The nanobody covered a largely hydrophobic surface of its target, a Zn-ribbon domain-containing OB-fold protein from a Candidatus Bathyarchaeota archaeon. That surface took in several strands, the neighbouring loops and the edge of a helix.

Target sequence: MAEAQPFTIEQWYNFLSEGKLMAVRCRNCGAKYLPPKPVCTNCYSRRLEWISLKPTGRLITYTIIHVAPERFQQFVPYAYGIVEFEDGLRLPGMIRDIDHGEIQIGMELELSFEPAVEDWPKWPRYYFRPVKH

Starting nanobody: QVQLQESGGGLVQAGSSLRLACAATGSFDMIDIFGWYRQAPGKQRGMVAIIIFFFGPDYADSVKGRFTISRDNAKNTVYLQMNSLKPEDTATYYCHALILTSSGSRAKLYQYWGQGTQVTVSS

All structures and binding effects here were computed, not observed. Numbering is sequential along each chain, not by an antibody scheme. Below, mutated positions belong to the binder, and the residues they touch belong to the target.

At the outset, CDR3 lay along the target's strands at T61, T63 and Y80, with CDR1 beside it on Y80 and P92. CDR2 reached I9, P35, W123 and Y126, and the framework covered V67 and P69.

The first round changed D to M at position 58 in CDR2 and L to S at position 100 in CDR3. The aspartate had grazed R71 and K122, the leucine T61 and I82. With both included, the binder was predicted to track the starting design closely, so that design remained the incumbent. The methionine packed against P69 and W123, but the binder's D32 lost its hold on Y80 and P92. Gains and losses may have cancelled.

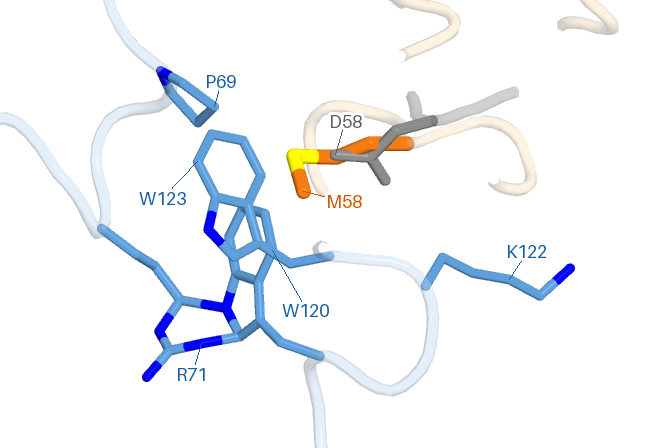
D to M at position 58 near target P69, R71 and W123, with the old side chain gray, the new one orange and target residues blue. Only one of the repeated predictions is pictured each time, with dashes for its possible hydrogen bonds; the discussion ignores those that don't recur across predictions.

Round two changed D to H at position 32 in CDR1, where the aspartate had hydrogen-bonded to Y80 and rested against Y80 and P92. The modelled interface was better, and this design became the incumbent. Histidine gave up the hydrogen bond but kept the packing and added I82. A mostly neutral ring probably suited this nonpolar patch better than a carboxylate, which is costly to strip of water.

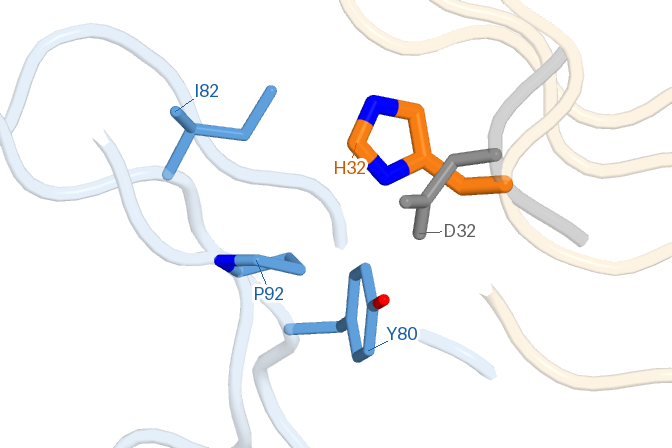
D to H at position 32, with target Y80, I82 and P92.

Round three paired F to S at position 53, which had lain against P35 and P92, with L to F at position 98, which had touched Y80. Predicted binding worsened sharply, and both were discarded. The binder could no longer be placed reliably, so there were no contacts to interpret. Removing one ring might have left a gap, or adding the other might have caused crowding.

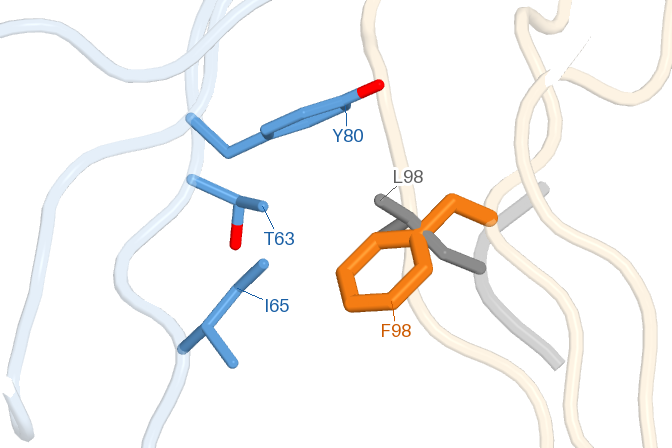
L to F at position 98, with target T63, I65 and Y80.

Round four changed R to V at position 106 and L to F at position 109. The arginine had no stable partner, whereas the leucine nestled among T61, Y62, T63, Y80 and I82. The pair was computed to be unfavorable and was dropped. Valine found no partner either, while phenylalanine kept the leucine's neighbours and added G81. The contacts did not explain the loss, though a rigid ring may have fitted the site less well.

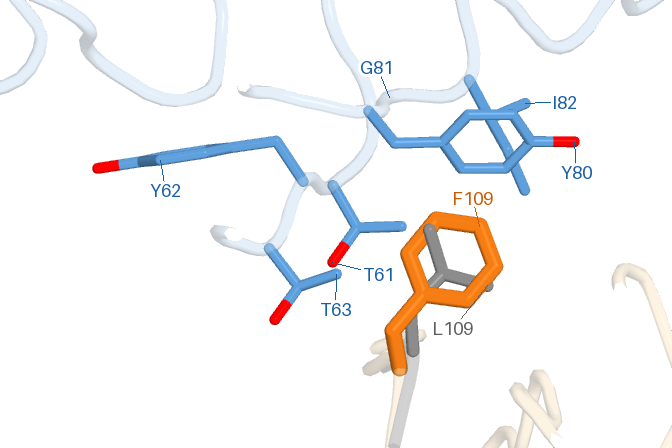
L to F at position 109, with target T61, T63, Y80 and I82.

Round five changed F to Y at position 54, which had touched P35, and F to V at position 55, which had spanned I9, Y13 and P124. With these in place, predicted binding fell, and the incumbent stood. The tyrosine added packing on P92 and Y126 and a hydrogen bond to Y126, but the valine only brushed P124. Losing the ring's contacts at 55 with nothing in return was a plausible cause.

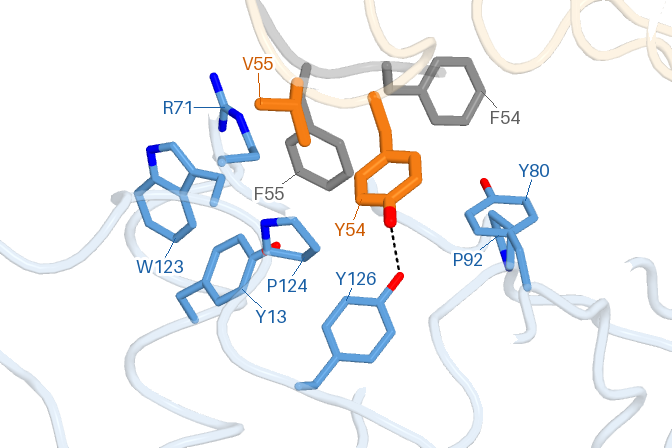
F to Y at position 54 and F to V at position 55, with target Y13, P92, P124 and Y126.

In round six came I to Y at position 52, which had leaned on W123, and G to S at position 56, which had skimmed K122. Grafting them onto the incumbent left its modelled grip about the same, and they were not kept. Tyrosine still met W123, and serine only skimmed P121 and K122. There seemed to be room for larger side chains but little for them to gain.

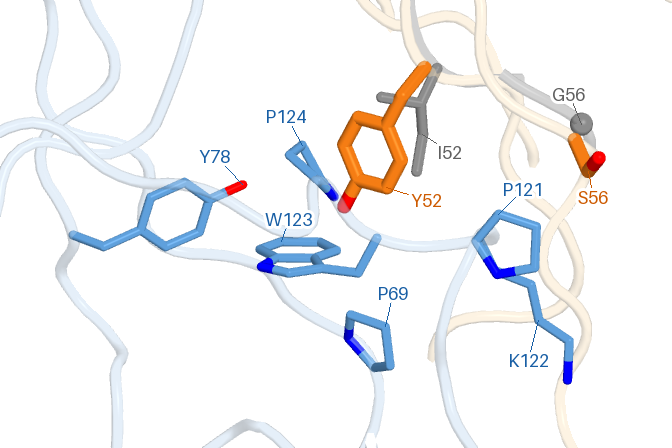
I to Y at position 52 and G to S at position 56, with target P121, K122 and W123.

Round seven combined F to E at position 53, removing the ring on P35 and P92, with D to L at position 58, where the aspartate lay against K122. This binder was expected to outbind the incumbent, and replaced it. The glutamate had no lasting contact, while the leucine packed on K122 and W123, and the binder's F54 and F55 picked up P92 and Y126 respectively. CDR2 may have settled more snugly, though neither mutation could be credited alone. That the ring at 53 could go also cast suspicion on position 98 in round three.

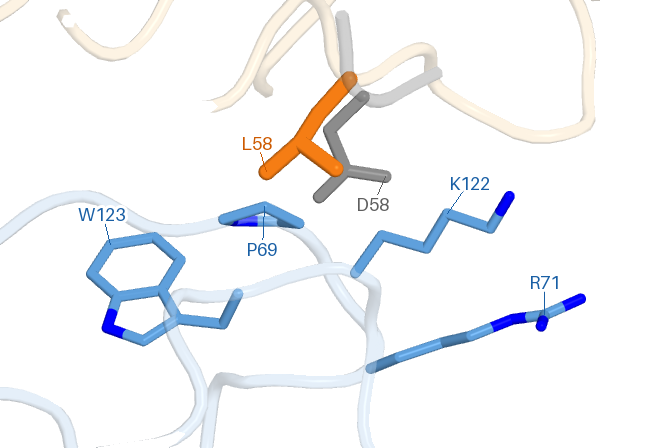
D to L at position 58, with target P69, R71, K122 and W123.

Round eight changed F to Q at position 55 and S to T at position 102. The phenylalanine by now touched I9, W12, Y13, P124 and Y126, while the serine had no regular partner. The modelled interface was about equal to the incumbent's, which stayed. Threonine found no partner either. Glutamine packed on Y126 and hydrogen-bonded to the R125 backbone, and the binder's backbone at 54 bonded to Y13. These polar contacts apparently made up for the lost ring.

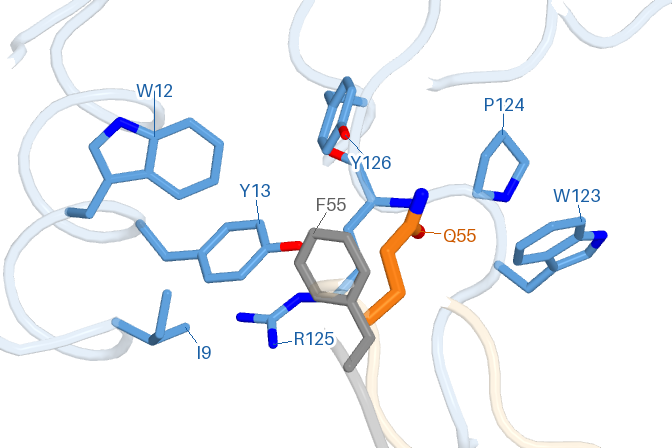
F to Q at position 55, with target Y13, R125 and Y126.

Round nine changed I to Y at position 33, which had rested on Y80, and L to F at position 100, at the fringe of T61, I82 and R90. Computed binding worsened, and neither was retained. The phenylalanine sat more firmly on T61 and I82, but the tyrosine made no consistent contact. Uncovering part of Y80 may have cost more than the extra packing returned.

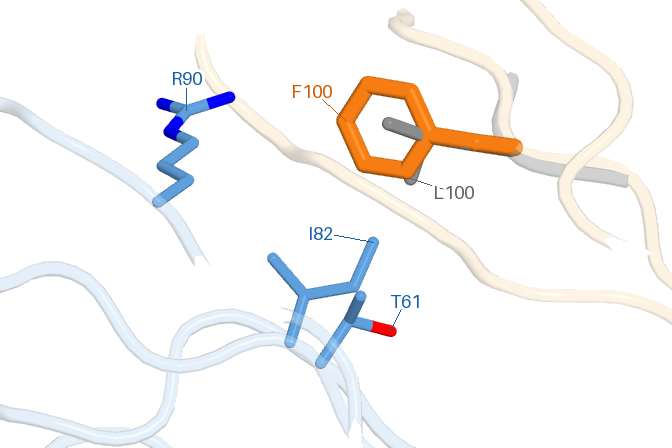
L to F at position 100, with target T61, I82 and R90.

Round ten took F to Y at position 55, in its cluster between I9 and Y126, and L to E at position 58, on K122 and W123. The combination was predicted to be unfavorable and was set aside. Tyrosine touched only W123 and P124, perhaps because its hydroxyl was unwelcome against the helix. Glutamate kept K122 but lost W123, so an opposite charge beside the lysine did not rescue the pair.

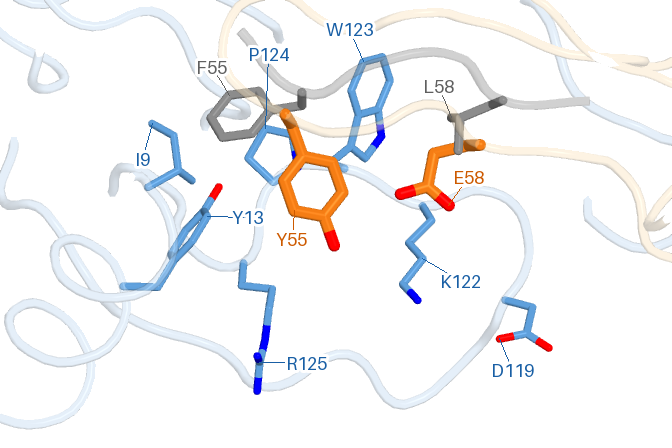
F to Y at position 55 and L to E at position 58, with target I9, Y13, K122 and W123.

Round eleven tested F to Q at position 55 alone, again removing the ring from I9, W12, Y13, P124 and Y126. With it in place, predicted binding stayed level, and the incumbent was unchanged. Glutamine packed on W123 and Y126, and both hydrogen bonds from round eight returned. The even trade of ring packing for polar contacts could now be assigned to this mutation.

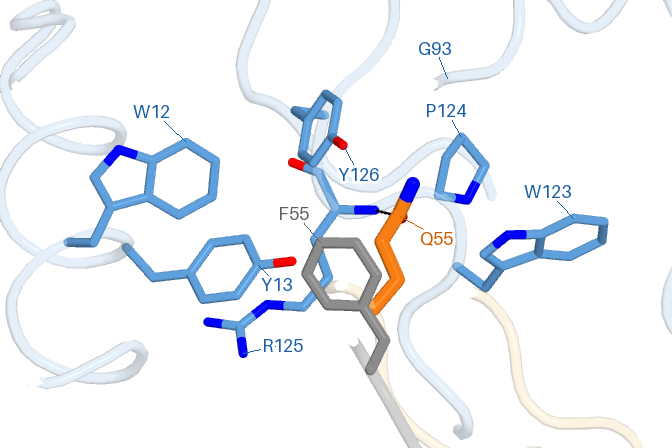
F to Q at position 55, with target Y13, W123, R125 and Y126.

Round twelve changed L to E at position 100, beside T61, I82 and R90, and L to Y at position 109, which had filled the site between T61 and I82 and bonded to T61 through its backbone. Together they greatly loosened the modelled grip and were rejected. Glutamate lay against I82, tyrosine lost T61, and the binder's A107 lost its own backbone bond to T61. A charge on a nonpolar surface and a bulky ring could each have unseated CDR3.

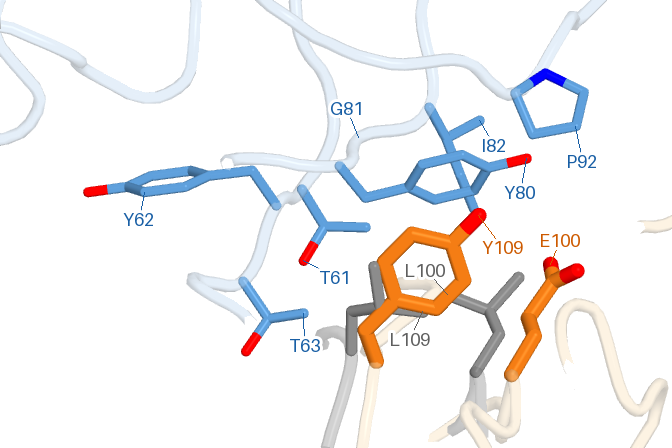
L to Y at position 109 and L to E at position 100, with target T61, Y80 and I82.

Round thirteen paired L to F at position 109, in that same site, with Q to E at position 111, whose amide had hydrogen-bonded to T63 and the I64 backbone while lying on I65. The binder was expected to underperform the incumbent, which stayed. Phenylalanine kept the packing but lost the backbone bond to T61. Glutamate lost both hydrogen bonds and only brushed I65, H66 and V67, probably because a carboxylate cannot donate a hydrogen bond as an amide can.

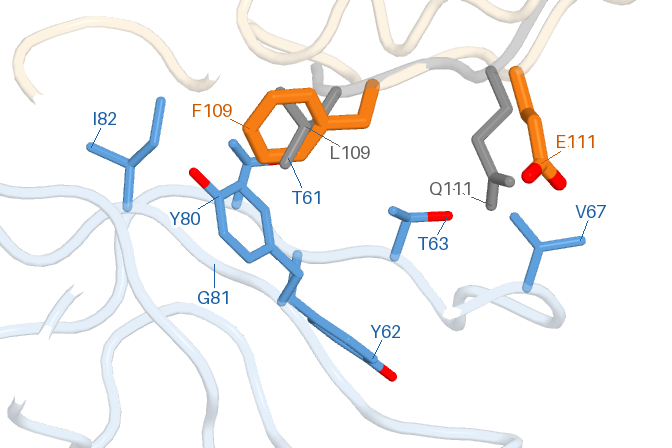
L to F at position 109 and Q to E at position 111, with target T61, T63, V67 and Y80.

Round fourteen changed F to S at position 55, the ring between the helix and Y126, and L to Q at position 98, on Y80. The computed interface was far worse, and both were dropped. The binder adopted a different pose, with serine on W123 and bonded to the K122 backbone, and glutamine just reaching V67. Giving up two hydrophobic contacts at once may have released the original orientation.

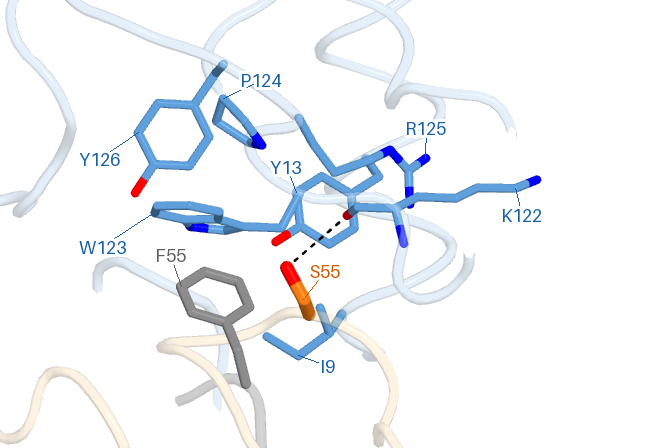
F to S at position 55, with target K122, W123 and P124.

Round fifteen changed I to L at position 52, on W123 and P124, and F to L at position 54, on P35 and P92. Predicted binding held, and the incumbent remained. Both leucines kept their predecessors' partners, although the binder's F55 slipped away from I9, W12 and Y13. Aliphatic side chains seemed sufficient at both positions.

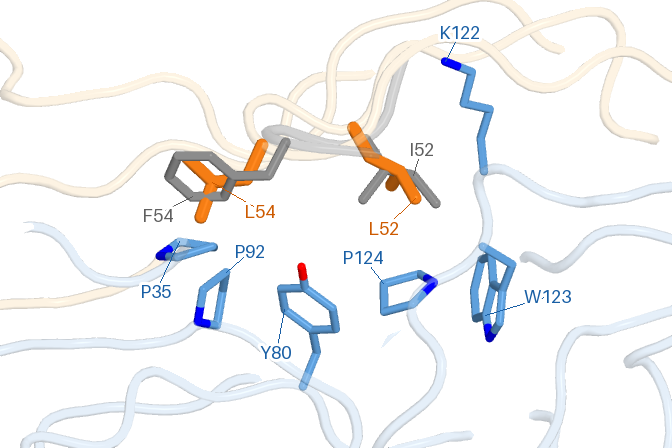
I to L at position 52 and F to L at position 54, with target P35, P92, W123 and P124.

Round sixteen changed P to T at position 57 and R to P at position 106, neither of which had engaged the target steadily. The pair had no clear computed effect and was not kept. Threonine grazed K122, and the new proline found no partner. Since the arginine appeared dispensable, the ring at 109 became the likelier cause of the loss in round four.

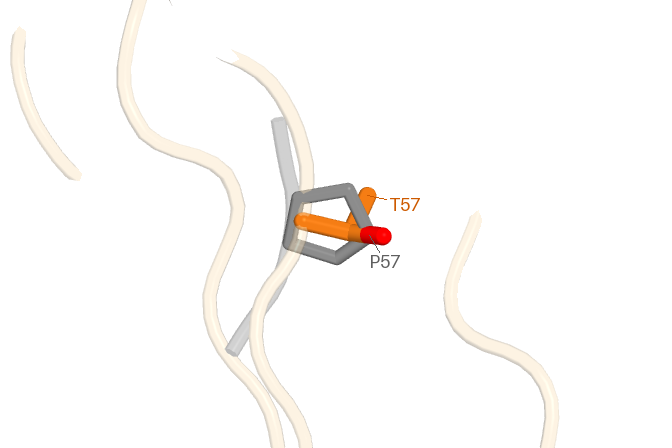
P to T at position 57, with no target residue close enough to be drawn.

Round seventeen brought together F to L at position 54, on P35 and P92, and F to Q at position 55, on I9, W12, Y13, P124 and Y126. With both in place, predicted binding rose, giving a new incumbent. Leucine packed on W12, P35 and Y126 and bonded to Y13 through its backbone. Glutamine lay on W123 and Y126 and bonded to the R125 backbone, while the binder's E53 reached P92. Each mutation had appeared in designs that merely held level, so they probably cooperated, with the leucine taking up space vacated by the ring at 55.

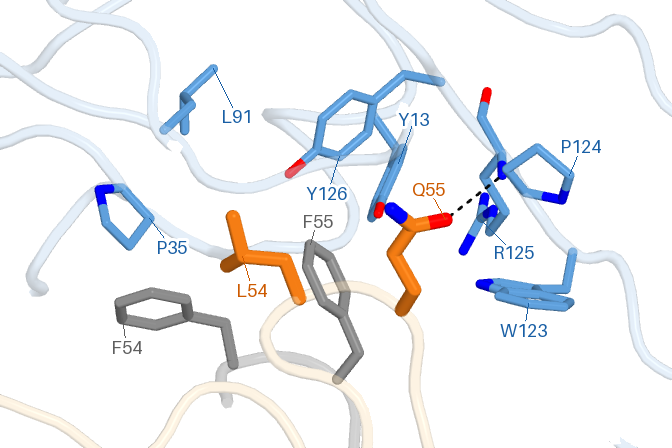
F to Q at position 55 and F to L at position 54, with target Y13, P35, R125 and Y126.

Round eighteen changed E to R at position 53, where the glutamate had packed on P92. The mutation loosened the modelled grip and was discarded. Arginine made only glancing contact with P35, Y80 and P92, while the binder's L54 lost W12 and its L58 lost W123. The longer, positively charged side chain may have nudged CDR2 out of its seat.

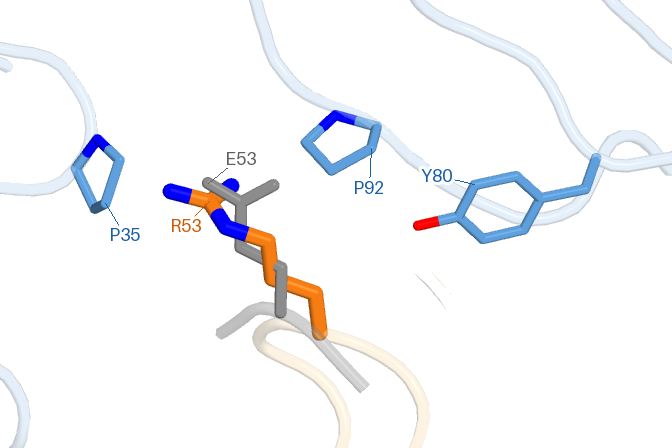
E to R at position 53, with target P35, Y80 and P92.

The best design overall was that of round seventeen, carrying D to H at position 32, F to E at 53, F to L at 54, F to Q at 55 and D to L at 58. It was predicted to bind far better than the start, with a confidently modelled interface.

Final nanobody: QVQLQESGGGLVQAGSSLRLACAATGSFDMIHIFGWYRQAPGKQRGMVAIIIELQGPLYADSVKGRFTISRDNAKNTVYLQMNSLKPEDTATYYCHALILTSSGSRAKLYQYWGQGTQVTVSS

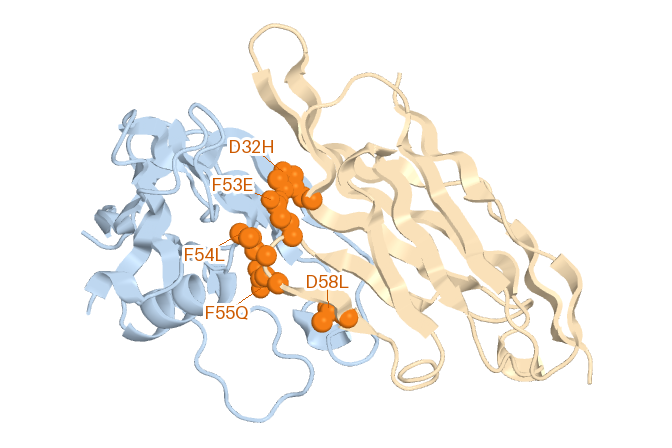
The final complex, with the target pale blue, the binder pale orange and the side chains that differ from the start as orange spheres.

On the target's strands, the predictions favored keeping the binder's L109 among T61, Y80 and I82, backbone bonds from positions 107 and 109 to T61, and an amide at 111 to bond to the I64 backbone. They favored histidine over aspartate at 32, against I82 and P92, and aliphatic side chains at 33 and 98, against Y80. In CDR2, they favored hydrophobic residues at 52 and 58 on W123, glutamate over arginine at 53, and leucine at 54 near W12 and P35 together with glutamine at 55 reaching the R125 backbone. The unmutated framework covered V67 and P69, and the binder's D61 formed a salt bridge with R71.

The predictions argued against rings at 33, 98 or 109, glutamine at 98, glutamate at 58, 100 or 111, and valine, serine or tyrosine at 55, although each was tried only alongside another mutation. Overall, they favored moderately sized side chains on the target's nonpolar patches and hydrogen bonds to its backbone over added bulk.